Mutational analysis of a nanobody designed against a Bacteroidia protein

The target was a pyridoxamine 5'-phosphate oxidase N-terminal domain-containing protein from Bacteroidia.

Target sequence: MATEGGGQPHASLIAITPVSEFRQIFFATYRNTRKFTNLINNGRVAVLIQGEDTELSHEPSGYALTAYGNAQEVGKTDYEEILKAHVHRNPDLANSLQSADLAVFLIKIETYQMVRGFDDVTWWPMGDSGL

Starting nanobody, numbered sequentially: QVQLVESGGGSVQAGGSLRLSCAASGYTDSIVGLGWFRQAPGKEREGVAALDRVNGRTYYADSVKGRFTVSLDNAKNTVYLQMNSLKPEDTALYYCAAVVVDFSSPSGPRVYEYWGQGTQVTVSA

In silico complex, binder last:
């Protein structure tokens, strides 16, 4: 996930859980991180998701999908079921589930953009025509 | 899995119109985008039109802007391409494509791309 603070981009790995199908993404982060500080000042984010080839077995697809959206901090009690599912995949969060240090965010997705390799430019939406 | 089935291809004279349809079936709720691509003989496959299913925005190649319109019927899971003012240069094999985000994978979310078999469009001078 890419975030921004004071004009400086920051990239970090996040674990995500979908909410409302493909339109919203849930994640958690600690308040003492650069991504938290960036997000409370600017909720605009980009999330890169690795692609899989459905026609071939185990070969790398060479494409990715970027979700563009706006992240907003939300209440843990409003997303308790999703937070439990998220913690199952990230057991280190179990000790912090009730802690004030763990913040939870919802990304409202505005668009998805596909990228295919360096020399196989396929637009969806167009990489040079959209945001 | 998602299956895509195109229909509505054929032969038409220049200045004519065709409407392509692409019916999606299977796990269609995870489709984030739908679009049309084409490939003429001896050329690379190119994007023609796309629809962002999140925000409803449509996108067009410059060569088809103002002539082609992409639309989606969510109730039928069917994307359409209305092709007006057809030119011989529009002659190609037209493919429907869908992009899926699968969040159910144990190793994390995955992106899948599904393609139809294609439908031939031939425009005579």
């Amino acid at each position: 996930m890419a975030t921004e603070g004071g004009g400086q981009p920051h990239a970090s790995l996040i674990a995500i859980t979908p909410v409302s199908e493909f339109r919203q993404i849930f994640f958690a982060t600690y308040r003492n991180t650069r991504k938290f500080t960036n997000l409370i000042n600017n909720g605009r984010v980009a999330v890169l998701i690795q692609g899989e080839d459905t026609e071939l077995s185990h070969e790398p697809s060479g494409y990715a999908l970027t979700a563009y959206g706006n992240a907003q901090e939300v209440g843990k009690t409003d997303y308790e079921e999703i937070l439990k599912a998220h913690v199952h995949r990230n057991p280190d969060l179990a000790n912090s589930l009730q802690s004030a240090d763990l913040a939870v965010f919802l990304i409202k997705i505005e668009t998805y953009q596909m990228v295919r390799g360096f020399d196989d430019v396929t637009w969806w939406p167009m990489g040079d025509s959209g945001l | 899995q998602v299956q895509l089935v195109e229909s509505g291809g054929g032969s038409v004279q220049a200045g004519g119109s065709l409407r392509l349809s692409c019916a999606a079936s299977g796990y269609t709720d995870s489709i984030v985008g739908l679009g049309w691509f084409r490939q003429a003989p001896g050329k690379e496959r190119e994007g023609v039109a796309a629809l962002d299913r999140v925000n409803g925005r449509t996108y067009y190649a410059d060569s088809v802007k103002g002539r082609f319109t992409v639309s989606l019927d969510n109730a039928k899971n069917t994307v359409y391409l209305q092709m007006n003012s057809l030119k011989p240069e529009d002659t190609a094999l037209y493919y429907c494509a869908a992009v899926v985000v699968d969040f159910s994978s144990p190793s994390g979310p995955r992106v899948y791309e599904y393609w139809g078999q294609g439908t031939q469009v031939t425009v005579s001078a």

All structures and binding effects described here were computed rather than measured.

Step 1. After Y59→W + F103→Y + E113→Q, the binder was predicted to bind more loosely than the parent sequence, the best design so far. The original residues had respectively touched target P125, lain against target I16, P18 and F22, and paired with target R116. The variant could not be placed reliably, leaving the cause unclear.

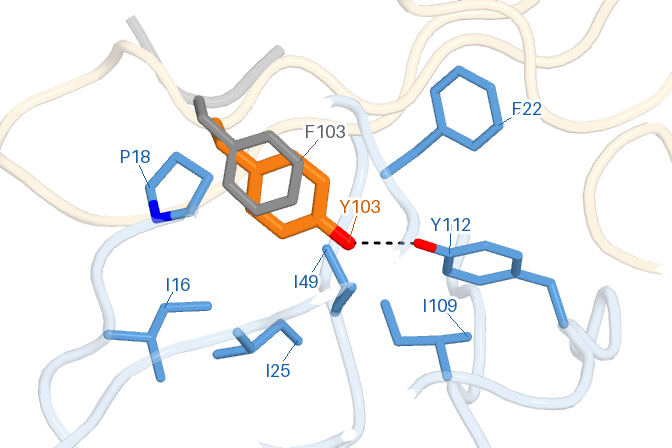
F103→Y, with the old side chain gray, the new one orange and target residues, including I16, P18 and F22, blue. Throughout, dashed lines are the polar contacts of just the one model drawn; some don't hold up in repeat predictions, and the text doesn't count them.

Step 2. Predicted affinity after D29→G + P109→L was reduced. Binder D29 had sat near target E21, and P109 against target I16 and I49. No dependable pose emerged, but losing proline may have loosened CDR3.

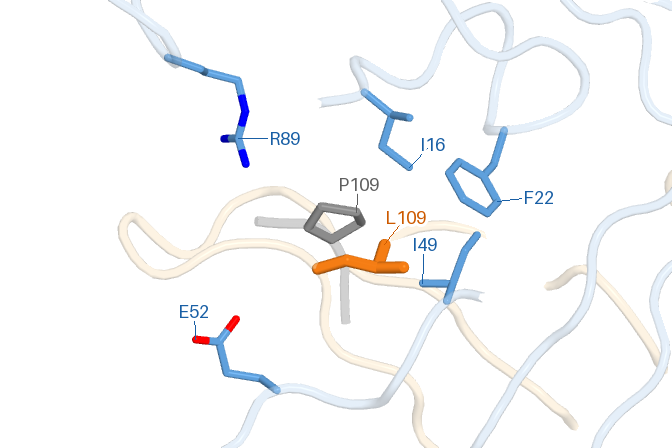
P109→L beside target I16, F22 and I49.

Step 3. The modelled interface for I31→G + D52→N + Y59→R was worse than that of the parent sequence. Binder I31 had grazed target F22, D52 had hydrogen-bonded to target T111, and Y59 had met target P125. The new contacts were too uncertain to explain the decline.

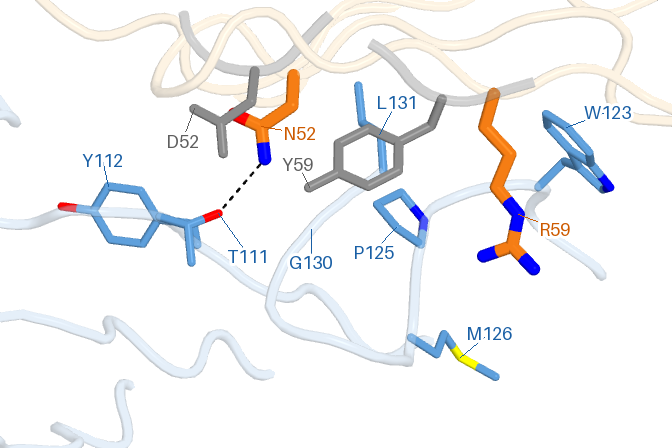
D52→N + Y59→R near target T111, Y112 and P125.

Step 4. After Y59→F + V101→D + Y112→F, binding was expected to be far looser. No trustworthy pose was obtained. Binder V101 had rested against target L65 and Y112, a hydrophobic setting where a carboxylate would plausibly be costly.

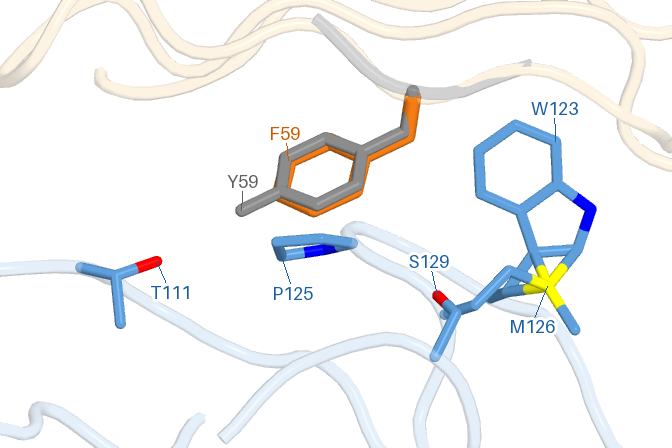
Y59→F, overlaid on the earlier pose, near target W123, P125 and M126.

Step 5. Computed affinity after G33→L + V54→A + F103→Y improved greatly, and this variant became the parent sequence. In CDR1, G33 had scarcely reached target W124, whereas leucine lay against both that ring and target Y112, probably filling a hydrophobic gap. Binder A54 kept target I109 and Y112 but released F22 and E110. Binder Y103 left target F22 and gained a backbone-mediated hydrogen bond with target R89, while D52 added one to the backbone of target Y112. No mutation could be credited alone.

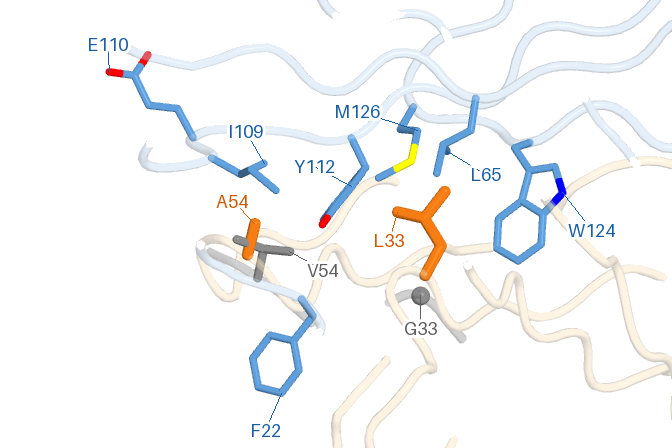
V54→A + G33→L among target I109, Y112 and W124.

Step 6. The predicted interface for D29→R + R53→K + Y112→W was far worse than the parent's. Binder R29 hardly reached target E21 despite their opposite charges, K53 lacked the arginine's contact with target F22, and W112 still met target E52. The pose shifted and binder L33 and F37 lost target W124, which may have contributed.

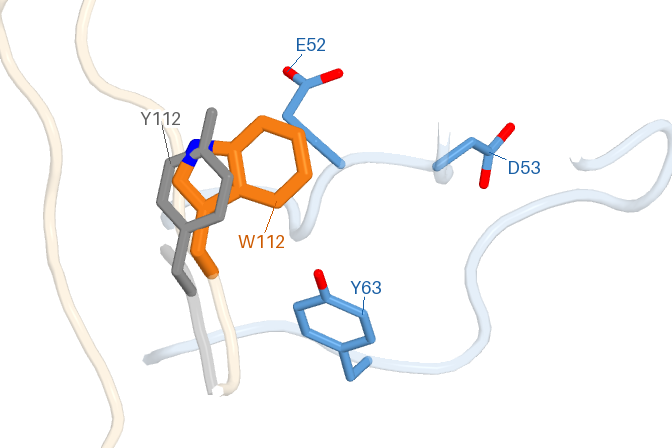
Binder Y112→W beside target E52, D53 and Y63.

Step 7. After I31→P + Y59→A + V99→L, the binder was predicted to bind much more loosely. Position 31 lost its marginal contact with target F22, A59 still touched target P125 and M126, and L99 kept target M114 and W124 but not L65. Proline may have strained CDR1, and alanine offered less surface to bury.

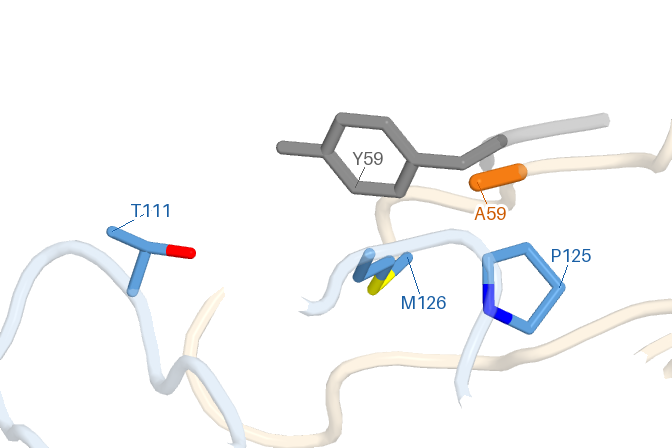
Y59→A near target T111, P125 and M126.

Step 8. Expected affinity after D29→F + A54→D + N55→S fell sharply. Binder D29 had neighboured target E21, A54 had nestled against target I109 and Y112, and N55 had hydrogen-bonded to the backbone of target E110. Aspartate may have suited that nonpolar CDR2 site poorly, although no reliable pose confirmed this.

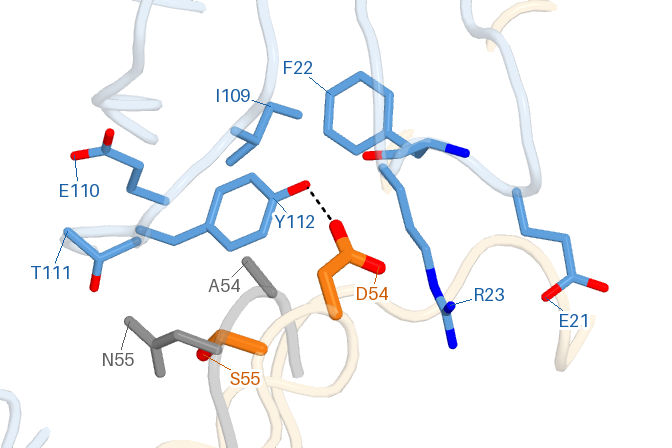
A54→D + N55→S near target R23, I109 and E110.

Step 9. The modelled interface for Y112→H + E113→I was better than the parent's, and both mutations were retained. Binder H112 leaned on target E52 as the tyrosine had. Position 113 traded a salt bridge with target R116 and a hydrogen bond to W124 for packing against target Y63, M114 and W123. Covering this hydrophobic patch may have outweighed the polar losses, which included the salt bridge from binder R110 to target E52.

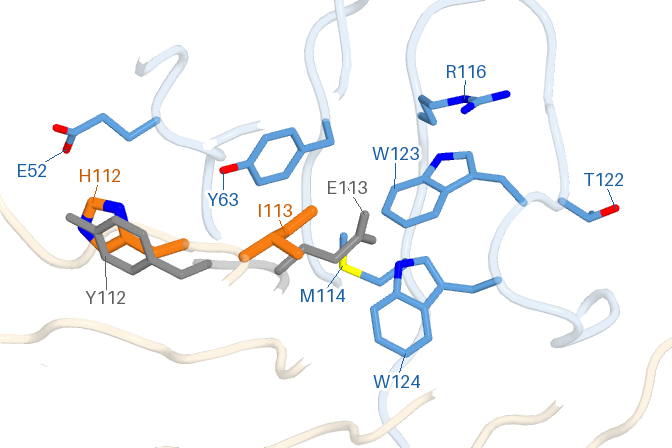
E113→I + Y112→H among target E52, Y63, M114 and R116.

Step 10. After D29→Y + L33→K + Y103→F, binding was computed to be far looser. Binder Y29 gained hydrogen bonds to the target backbone at P18, S20 and E21, and F103 added contacts with target F22 and R89. K33 bonded to the backbone of target Y112 but lost the leucine's contacts with target M114 and M126. Burying its charge probably cost more than these gains repaid.

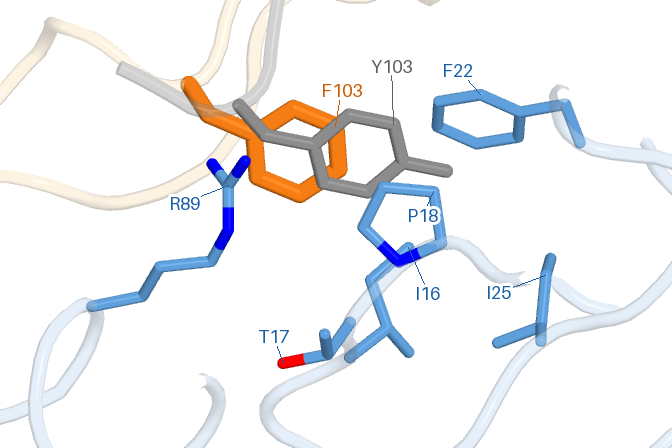
Y103→F beside target I16, P18, F22 and R89.

Step 11. Predicted affinity after L33→I + P109→L + V111→S was greatly reduced. In a shifted pose, binder L109 gained target F22 and I49, but I33 lost target M114 and M126. S111 kept the valine's backbone hydrogen bonds and added a bond to target Y63, yet no longer packed against target I49, Q50 or M114. Thinner hydrophobic packing at binder positions 33 and 111 was a plausible cause.

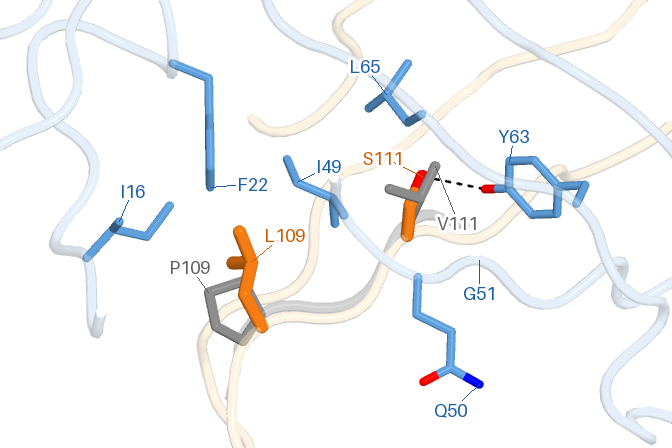
V111→S + P109→L among target I16, I49, Y63 and L65.

Step 12. The computed interface for L33→V + N55→D + V99→T was much poorer than the parent's. Binder L33 and V99 had shared target M114 and W124, and N55 had bonded to the backbone of target E110. The variant's placement was uncertain, but shorter or more polar side chains may have covered the M114 and W124 patch less well.

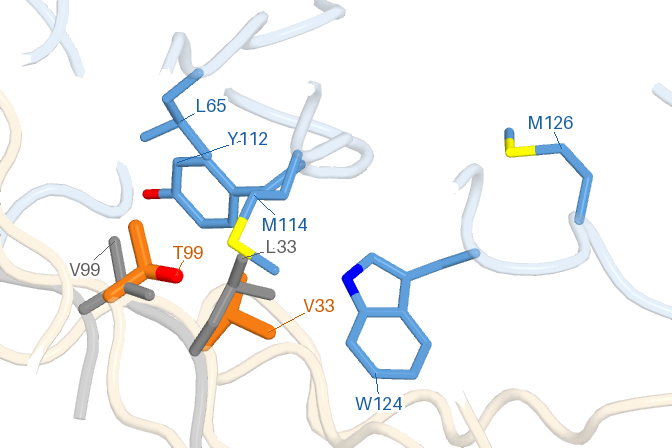
L33→V + V99→T near target Y112, M114 and W124.

Step 13. After A54→D + H112→K + I113→V, the binder was expected to bind far more loosely. D54 formed a salt bridge with target R23 but left I109 and Y112, and nearby binder D52 lost its hydrogen bonds. K112 still touched target E52, while V113 gained a backbone-mediated bond with target T54 but lost M114 and W123. The new polar contacts apparently failed to compensate.

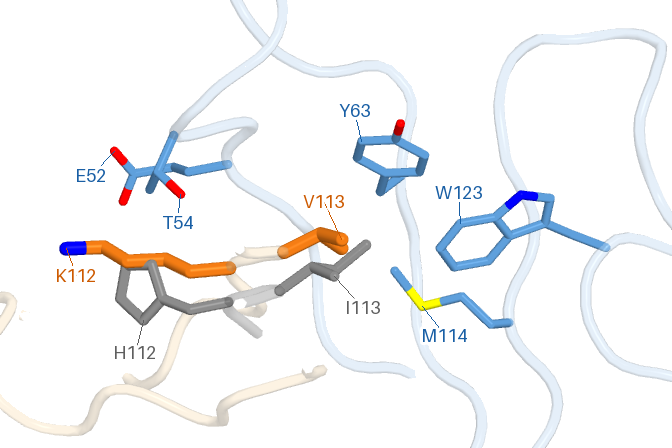
I113→V + H112→K near target E52, T54 and Y63.

Step 14. Modelled affinity after V32→A + D52→N + H112→R was reduced. Binder N52 preserved the aspartate's hydrogen bonds, and R112 gained a salt bridge with target E52. However, binder positions 32 and 53 both lost target F22, suggesting that lost packing outweighed the added charge pair.

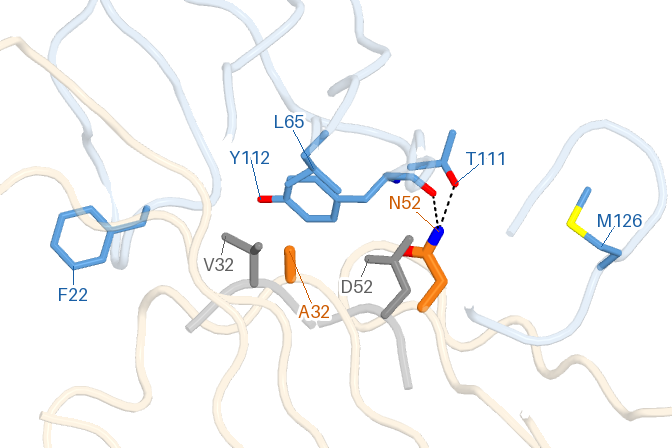
D52→N + V32→A beside target F22, T111 and Y112.

Step 15. The predicted interface for I31→V + L34→I + A54→S was worse than the parent's. Binder positions 31 and 34 made little contact before or after. S54 kept target I109 and Y112 but lacked the backbone-mediated bond with target R23. Contacts elsewhere were both gained and lost, offering no clear explanation.

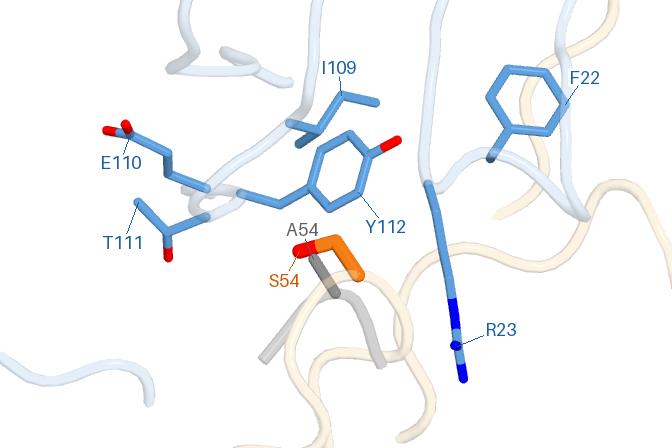
A54→S near target R23, I109 and Y112.

Step 16. After D29→Y + V101→I + S104→R, the binder was predicted to bind more tightly, and all three mutations were kept. Y29 removed a negative charge beside target E21, lay against target P18, and hydrogen-bonded to the target backbone at S20 and E21. Binder V101 had touched only target I49, whereas the larger isoleucine also reached F22, L65 and Y112. Binder R53 left target F22 and formed a salt bridge with E21. These gains presumably outweighed any repulsion between target R89 and R104, which replaced a serine without lasting contacts.

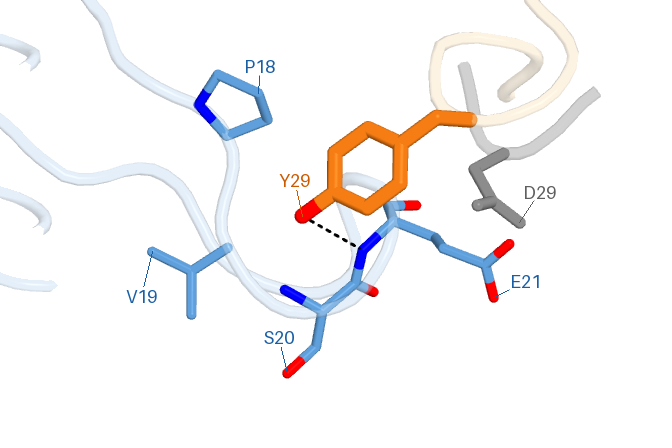
D29→Y beside target P18, V19, S20 and E21.

The best design was that of step 16, predicted to bind far better than the starting nanobody, with a confidently modelled interface. It carried D29→Y + G33→L + V54→A + V101→I + F103→Y + S104→R + Y112→H + E113→I.

Final sequence: QVQLVESGGGSVQAGGSLRLSCAASGYTYSIVLLGWFRQAPGKEREGVAALDRANGRTYYADSVKGRFTVSLDNAKNTVYLQMNSLKPEDTALYYCAAVVIDYRSPSGPRVHIYWGQGTQVTVSA

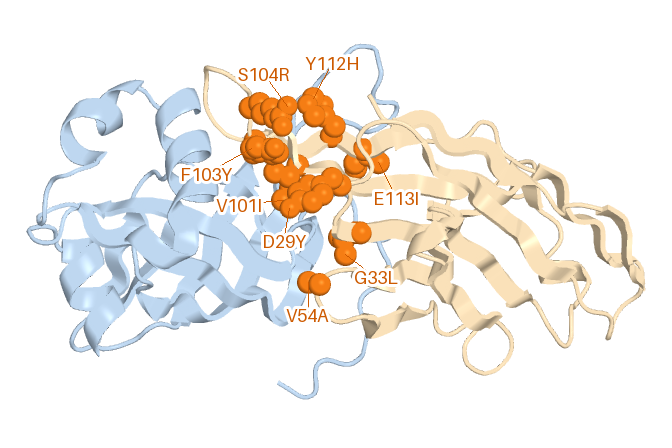
The final complex, with the target pale blue, the binder pale orange and side chains differing from the start as orange spheres.

The predictions favored hydrophobic coverage of this target, although mutations always came in groups, so individual preferences remained inferences. Binder L33 and V99 covered target M114 and W124, and I101 reached target F22, I49, L65 and Y112. Binder V111 and I113 together covered target Y63 and its nonpolar neighbours. Tyrosines at binder positions 29 and 103 lay against target P18, Y59 lay against target P125, and a small alanine suited position 54. Hydrogen bonds to the target backbone from binder Y29, D52, N55 and V111 complemented this packing.

The predictions disfavored variants with charge at binder positions 33, 54 or 101, smaller or more polar replacements for V32, L33, V99, V111 or I113, or substitutions of Y59 or P109. New salt bridges did not rescue variants that gave up packing at binder positions 32, 54 or 113.